# Editing an antibody Fv against a Panagrolaimus BTB domain-containing protein

The starting design is an antibody Fv set against a BTB domain-containing protein from Panagrolaimus. Every structure and binding outcome here comes from computational prediction, and none has been measured.

Target: MGSGMKEAVENRIYIDDFTFEAVKLVIEYLYERNIRNKINEENAYELLHFADKYDVRGLKHVLQDVLMQKITVPNVCMFANMSITSNAHELRECCICFLLKCVGKSVIADVQALDDEISCEVGRRSLL

Starting design: VH: QVQLQESGPGLVAPSQSLSITCTVSGFSLTDYSVNWVRQPPGKGLEWLGMIWYNGRKYYNSALKSRLSISKDNSKSQVFLKMNSLHTDDTARYYCARDRFPSLEYWGQGTTVTVSS VL: DIVLTQSPASLSASVGETVTITCRASGNVAGPLAWYQQKQGKSPQLLVYYASNLADGVPSRFSGSGSGTQYSLKINSLQPDDFGSYYCQHQYPRATFGGGTKLEIK

A model of the two together, with the target as the first chain:
């Protein structure tokens, strides 16, 4: 990441696409600061969207790595849907594997909110 | 300056199709997503669907079989089509650009009345 | 899909009072919850995004709060211009609006 990307991201603070807090974390990442302990359910969606829209691949990888460690029964459908909307392929795979382990063992209260692509893939793999 | 403007037919007969155009300015449809929302007279807001900057589409689950959203990036236009109209489809129809995923810029809306 | 239940459905208050409107979600909506104001005959306007961030130009007497399934919009020192309808909204990726709260002058 060159100085042009850092300056372009800094200018995004003044555009109404993303919150100041999210852009601040992206800038911290680009200046090689550790942001892992600042990634959570509340900011994950926006940060993943930023990383996808502006093709910040290193950030997308860090976000996925953190989120994969945080998958739970209450959040798996939300994280799976994030993975589809932001093209987060590592997180998608991890959520699918987690959901497969839940089949017949755990109740997932918000499963009807799950993206159809994820539901179809879980259904397909459960037959294999 | 961000602006959205809806243009629709006004009055439509039941069982026919509705077509509404949202013309946008001040931003590119390749950078931002556009949502459709309606409001029946005296009632609340109902989200209809959206088309993302990359062309991915999402629809209200209850209405999905009757809805189609498309866009023409070069003309700065987003299109809403709804088939098999009922009288309870009478509403004001809005398009809105999101501050992903909230709706910061709204058009004025266009009223569509479905009546014999 | 997530269902948003707003309380109260209608509310009467006087200028200068403080009011709170609530939005309860049927499932965890951690992340993007928004609040909108709609005045009679006008388009909705964004007040709050990501639960607690004020949109540009919104007076600081508005505040949003909450997490998980419970969210609130607080309006301090009501002004005449604040009367109208208020909606909460969640989007992920399909959107849902609450049923609305009509705020009327007493």
């Amino acid at each position: 990441m060159g100085s042009g990307m850092k300056e372009a991201v800094e200018n995004r603070i003044y555009i109404d696409d993303f919150t100041f807090e999210a852009v601040k974390l992206v800038i911290e990442y680009l200046y090689e600061r550790n942001i892992r302990n600042k990634i959570n359910e509340e900011n994950a969606y926006e940060l993943l969207h930023f990383a996808d829209k502006y093709d910040v691949r290193g950030l997308k990888h860090v976000l996925q790595d953190v989120l994969m460690q945080k998958i739970t029964v209450p959040n798996v459908c939300m994280f799976a849907n994030m993975s589809i909307t932001s093209n987060a392929h590592e997180l998608r795979e991890c959520c699918i594997c987690f959901l497969l382990k839940c089949v017949g063992k755990s109740v997932i209260a918000d499963v009807q909110a799950l993206d159809d692509e994820i539901s179809c893939e879980v259904g397909r793999r459960s037959l294999l | 300056q961000v602006q959205l403007q809806e243009s629709g037919p006004g009055l439509v007969a039941p069982s026919q199709s509705l077509s509404i155009t949202c013309t946008v300015s001040g931003f590119s449809l390749t950078d931002y997503s556009v949502n459709w929302v309606r409001q029946p007279p005296g009632k609340g807001l109902e989200w209809l669907g959206m088309i993302w900057y990359n062309g991915r589409k999402y629809y209200n689950s209850a209405l999905k079989s009757r809805l189609s959203i498309s866009k023409d990036n070069s003309k700065s236009q987003v299109f809403l089509k709804m088939n098999s109209l009922h009288t309870d489809d009478t509403a004001r129809y809005y398009c809105a650009r999101d501050r992903f995923p909230s709706l910061e810029y709204w058009g004025q809306g266009t009223t569509v009345t479905v009546s014999s | 899909d997530i269902v948003l239940t707003q309380s109260p459905a209608s509310l009467s208050a006087s200028v200068g009072e403080t009011v709170t409107i609530t939005c309860r979600a049927s499932g965890n909506v951690a992340g993007p919850l928004a609040w909108y104001q709609q005045k009679q005959g006008k388009s909705p306007q964004l007040l709050v995004y990501y639960a607690s961030n004020l949109a540009d130009g919104v007076p600081s007497r508005f505040s949003g709060s909450g997490s998980g399934t419970q969210y609130s919009l607080k309006i301090n020192s009501l002004q005449p211009d604040d009367f109208g309808s208020y909606y909460c909204q969640h989007q992920y990726p399909r959107a849902t609006f609450g049923g609305g709260t009509k705020l009327e002058i007493k």

Numbering runs sequentially along each chain. Binder residues are marked HC (heavy chain) or LC (light chain), and unmarked residues belong to the target.

HC F100, HC P101 and LC Y92 gather around the helical Y45, with LC Y92 extending to M78, N81 and M82. HC W52 and HC Y53 rest against H49, and LC Y50 against T19 and E46. Acidic patches flank this area: HC R97 forms a salt bridge with D16, HC R56 with E117 and HC K64 with D116.

## Round 1: LC Y49→S

The framework edit LC Y49→S is expected to make little difference. The tyrosine leans on T19, whereas serine makes no lasting contact, so this interaction appears dispensable. The starting design remains the current lead.

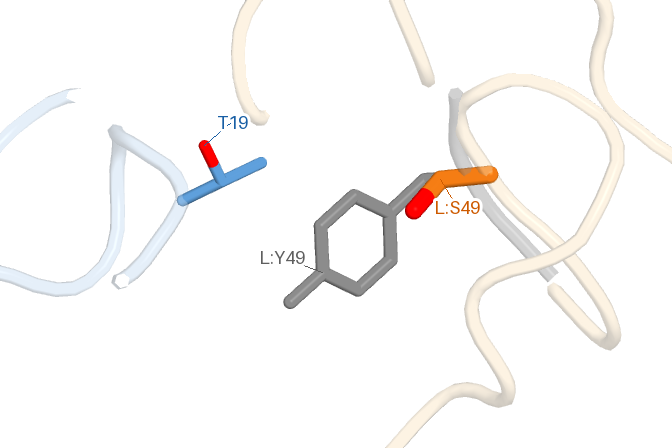
LC Y49→S beside T19, with the old side chain in gray, the new one in orange and the target in blue. In every panel, a dashed line is a polar contact in that particular model; the discussion ignores those that don't recur across predictions.

## Round 2: LC G27→Y and LC P93→S

Together, LC G27→Y and LC P93→S are expected to help. In CDR-L1, tyrosine reaches D110 and A113, where glycine had no stable contact. In CDR-L3, serine only grazes T85 and D115, whereas proline sat against T85. The added aromatic surface is a plausible source of the gain, though this round cannot separate the edits. Both enter the current lead.

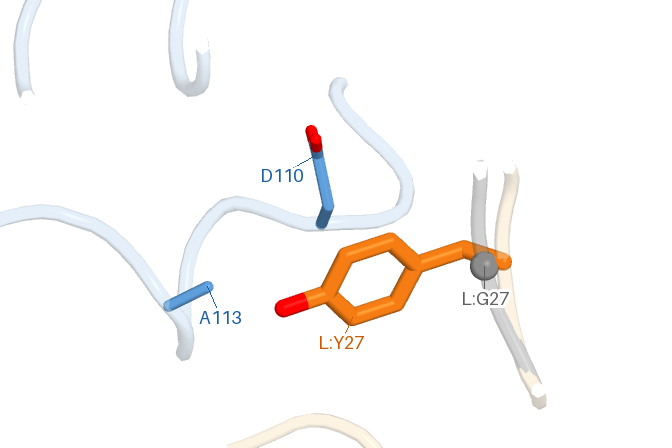
LC G27→Y with D110 and A113.

## Round 3: HC N54→K

HC N54→K is expected to help. The CDR-H2 asparagine merely brushes N87, but the longer, positively charged lysine forms a salt bridge with D52. Elsewhere, HC Y58 gains I84 and HC F100 gains D17 and F18, while LC Y50 leaves T19. Pairing with the acid is the simplest explanation, and the lysine is carried forward.

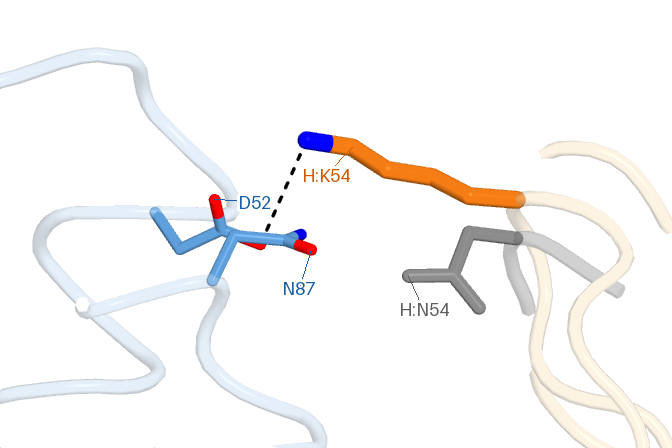
HC N54→K with D52 and N87.

## Round 4: HC Y53→W, HC K54→T and HC P101→V

The combination of HC Y53→W, HC K54→T and HC P101→V is expected to hurt. Tryptophan lies against H49 and K53 but lacks the tyrosine's hydrogen bond to D52, and threonine gives up the salt bridge to that same acid. Valine, like proline, meets Y45. Losing these links to D52 probably matters, although no edit is isolated. None is kept.

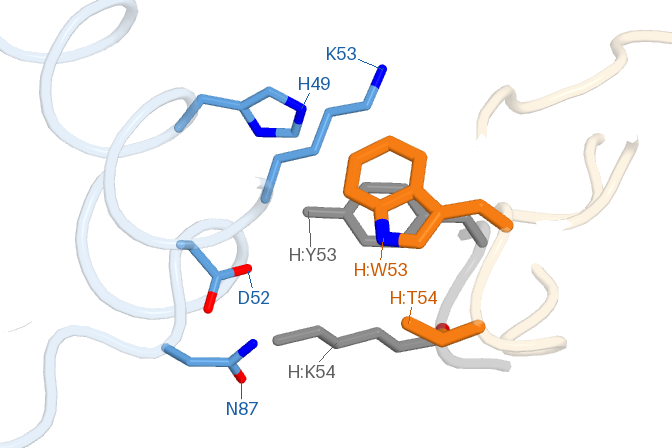
HC Y53→W and HC K54→T with H49, D52, K53 and N87.

## Round 5: HC R56→K and HC P101→W

Predicted binding holds roughly steady with HC R56→K and HC P101→W. Lysine preserves the salt bridge to E117 but loses arginine's hydrogen bond to the I84 backbone. In CDR-H3, tryptophan spreads beyond Y45 to H49 and T85, while neighbouring HC F100 loses H49. Gains and losses may cancel, and the current lead stands.

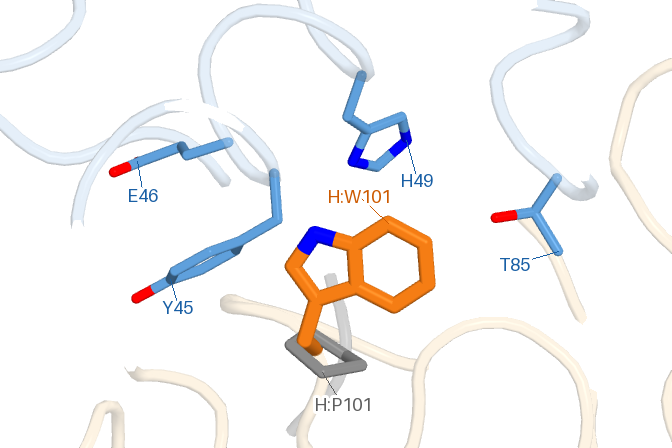
HC P101→W with Y45, E46, H49 and T85.

## Round 6: HC R99→I and HC F100→L

Making HC R99→I and HC F100→L in CDR-H3 is expected to hurt. Isoleucine still touches D17, but arginine's hydrogen bond to the D16 backbone is gone. Leucine retains only H49, where phenylalanine also covered D17, F18 and K53. These smaller aliphatic residues seem a poor match for the acidic loop, and both are dropped.

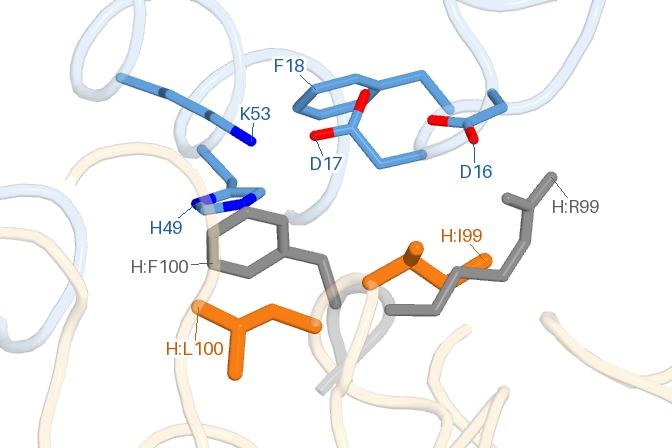
HC R99→I and HC F100→L with D16, D17, F18, H49 and K53.

## Round 7: LC Y27→G

On its own, the reversion LC Y27→G is expected to hurt. The ring's contact with D110 and A113 dwindles to a faint touch on D110, and HC Y58 loses I84 and T85. Tyrosine therefore contributes in this setting, which supports a role for it in round 2. It stays in the current lead.

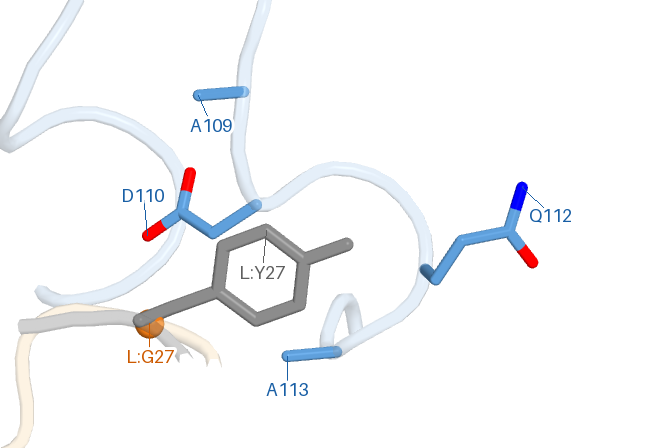
LC Y27→G with A109, D110, Q112 and A113.

## Round 8: LC Y50→H

LC Y50→H, in CDR-L2, is expected to hurt. Histidine keeps E46 and picks up T19 but loses the tyrosine's contact with Y45. HC F100 also shifts from D17 and F18 toward Y45. The smaller, more polar ring may fill this space less well, and tyrosine is retained.

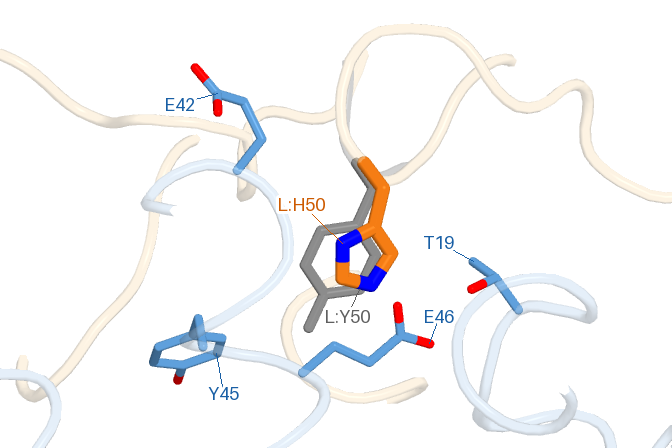
LC Y50→H with T19, E42, Y45 and E46.

## Round 9: HC Y32→S

The CDR-H1 edit HC Y32→S is expected to hurt. Tyrosine hydrogen-bonds to D16 and lies against D17, while serine holds neither, and HC F100 comes away from D17 and F18 too. Both side chains carry a hydroxyl, so the ring's reach and bulk are probably what count. The edit is discarded.

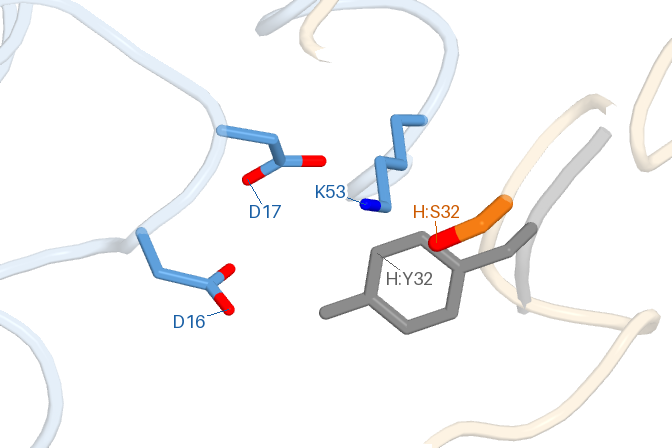
HC Y32→S with D16, D17 and K53.

## Round 10: HC D31→E, HC P101→I and LC Y27→L

Combining HC D31→E, HC P101→I and LC Y27→L is expected to hurt. Glutamate keeps the hydrogen bond to K53, which uses the binder's backbone. Isoleucine adds E46 to the contact with Y45, and leucine holds D110 but misses A113. HC F100 loses H49. These modest shifts point to no clear cause, and the current lead is unchanged.

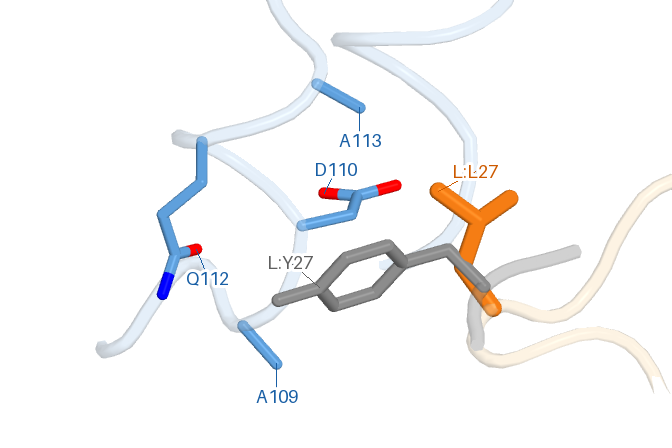
LC Y27→L with A109, D110, Q112 and A113.

## Round 11: LC P32→I and LC Y92→F

LC P32→I with LC Y92→F is expected to help greatly. Isoleucine takes over proline's contact with Y45. Phenylalanine sits against Y45, M78, N81 and M82 as tyrosine did, keeping the backbone hydrogen bond to Y45 and adding one to T85. LC Y27 gains hydrogen bonds to the P74 and C77 backbones.

Such similar contacts do not fully explain so large a gain. Removing a hydroxyl may suit the methionine-rich patch, and replacing proline may let CDR-L1 settle differently. Both edits join the current lead.

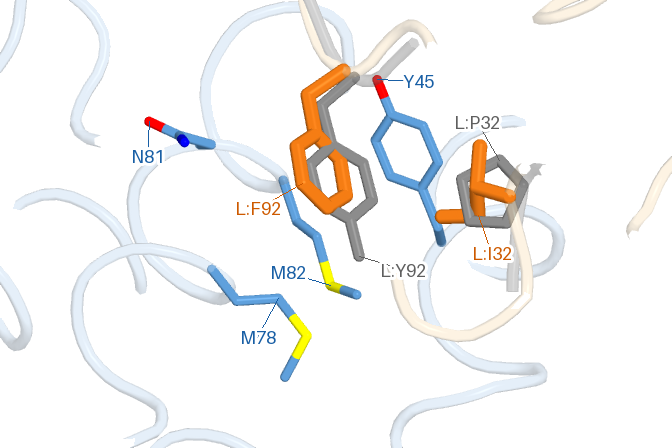
LC P32→I and LC Y92→F with Y45, M78, N81 and M82.

## Round 12: HC P101→R, LC Y27→G and LC N28→L

As a set, HC P101→R, LC Y27→G and LC N28→L are expected to help. Arginine lies against Y45, which proline was by now only skimming. Glycine surrenders the tyrosine's hydrogen bonds to the P74, C77 and M78 backbones and most of its packing. Leucine trades asparagine's hydrogen bond to E41 for contact with N75 and M78.

Since the same reversion was unfavorable in round 7, the other edits or the altered surroundings presumably compensate, perhaps with leucine taking over at M78. All three are carried forward.

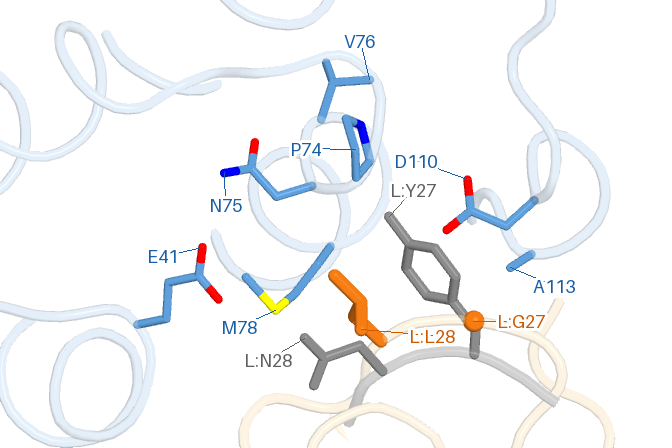
LC Y27→G and LC N28→L with E41, P74, N75, V76, M78, D110 and A113.

## Round 13: LC Y50→T and LC F92→S

Pairing LC Y50→T with LC F92→S is expected to hurt severely. Threonine lets go of T19 and E46. Serine still touches Y45 but loses the backbone hydrogen bond, along with M78, N81 and M82. Removing both rings probably leaves gaps that short polar side chains cannot fill. Neither edit is kept.

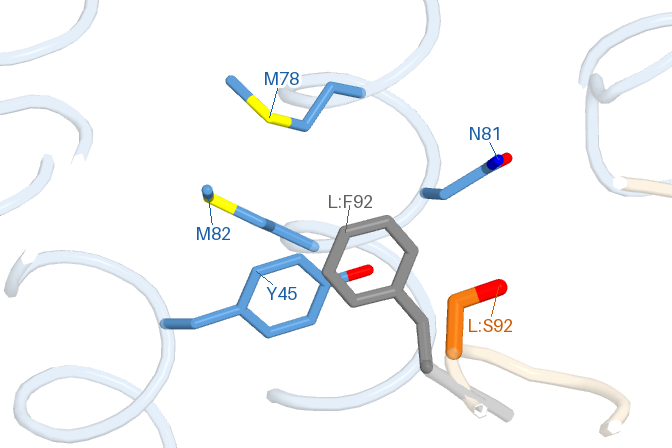
LC F92→S with Y45, M78, N81 and M82.

## Round 14: LC Y50→N

LC Y50→N is expected to hurt. Where tyrosine rested on T19 and E46, asparagine scarcely reaches T19, and HC R99 loses its salt bridge to D16. As with histidine, a smaller polar residue appears unable to stand in for the ring, so tyrosine stays.

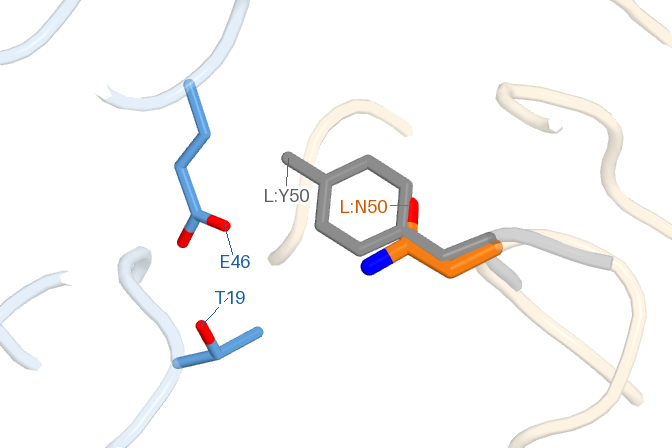
LC Y50→N with T19 and E46.

## Round 15: HC R97→M, LC L28→Y and LC A30→I

HC R97→M, LC L28→Y and LC A30→I together are expected to hurt badly. Methionine removes a positive charge that was only loosely engaged with D16. Tyrosine keeps N75 but exchanges M78 for E41 and P74, while isoleucine extends alanine's M78 contact to M82. Across the interface, HC W52 loses H49, and HC Y53 loses K53 and its hydrogen bond to H49. Extra bulk in CDR-L1 may shift the whole Fv, though the lost charge could also matter. The set is rejected.

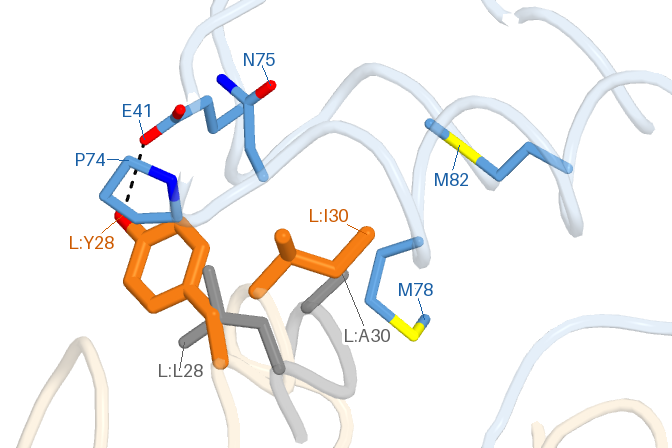
LC L28→Y and LC A30→I with E41, P74, N75, M78 and M82.

## Round 16: LC Y50→F and LC F92→N

With LC Y50→F and LC F92→N, the change is expected to hurt sharply. The new phenylalanine preserves the contacts with T19 and E46, but asparagine keeps only N81, abandoning Y45 and both methionines. HC R99 also loses its salt bridge to D16. The contacts implicate LC position 92, although the missing hydroxyl at LC position 50 is not tested alone. The current lead stands.

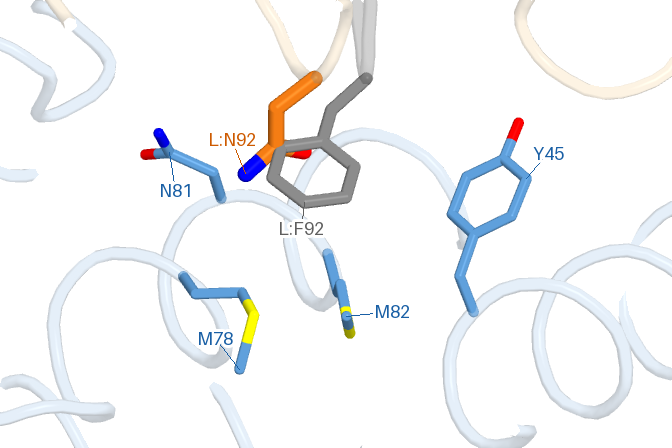
LC F92→N with Y45, M78, N81 and M82.

## Round 17: HC Y58→K and LC F92→G

HC Y58→K alongside LC F92→G is expected to hurt. Lysine swaps the ring's contact with I84 and T85 for salt bridges to D115 and E117. Glycine vacates Y45, M78, N81 and M82 and just brushes T85. The new charge pairs may soften the loss but apparently cannot replace the aromatic packing. Both edits are dropped.

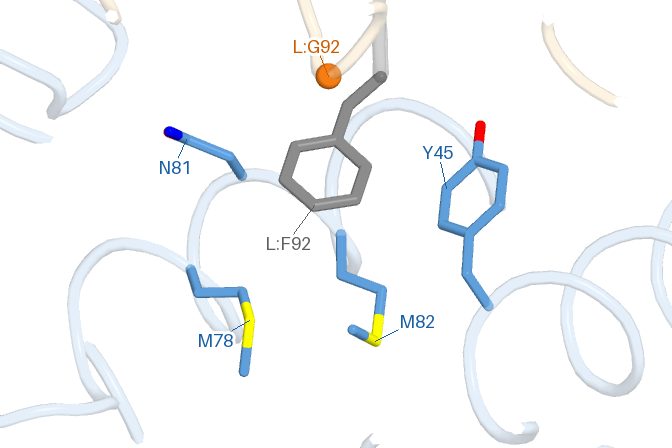
LC F92→G with Y45, M78, N81 and M82.

## The resulting design

The best design is the lead from round 12. It has a confidently modelled interface and is predicted to bind far better than the start. It carries HC N54→K, HC P101→R, LC N28→L, LC P32→I, LC Y92→F and LC P93→S, with LC G27 back in place.

Final design: VH: QVQLQESGPGLVAPSQSLSITCTVSGFSLTDYSVNWVRQPPGKGLEWLGMIWYKGRKYYNSALKSRLSISKDNSKSQVFLKMNSLHTDDTARYYCARDRFRSLEYWGQGTTVTVSS VL: DIVLTQSPASLSASVGETVTITCRASGLVAGILAWYQQKQGKSPQLLVYYASNLADGVPSRFSGSGSGTQYSLKINSLQPDDFGSYYCQHQFSRATFGGGTKLEIK

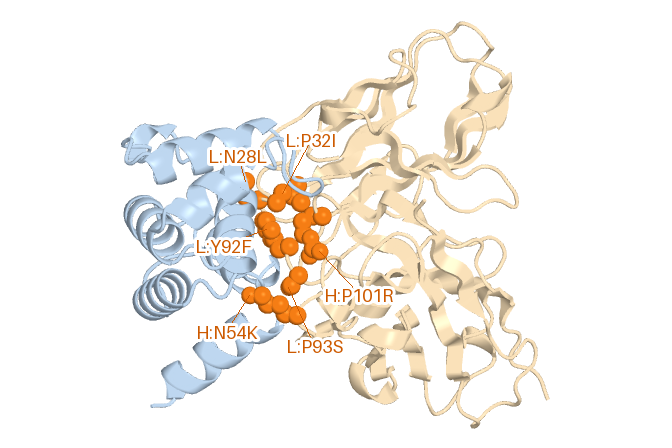
The whole final complex, with the target in pale blue, the binder in pale orange and side chains that differ from the start as orange spheres.

## What this target wants from a binder

The predictions favor a hydrophobic ring against Y45, M78, N81 and M82, supplied by LC F92, with LC I32 and LC L28 nearby. That phenylalanine arrives with the largest gain, and every design replacing it with a small or polar residue fares worse, though always alongside another edit. Single edits support tyrosine at LC position 50, facing T19 and E46, and at HC position 32, facing D16 and D17.

Around the acidic flanks, the predictions favor long, positive side chains. The clearest case is HC K54 at D52, while HC R99 at D16 and HC R56 at E117 fit the pattern. HC F100 is best left aromatic, beside D17, F18 and T19.

Other positions look more forgiving. LC Y49 tolerates serine, every residue tried at HC position 101 reaches Y45, and the value of LC Y27 seems to depend on its surroundings. The predictions argue against shrinking the main aromatic side chains or giving up the links to D52 and D16, and, less certainly, against enlarging LC L28 and LC A30 together.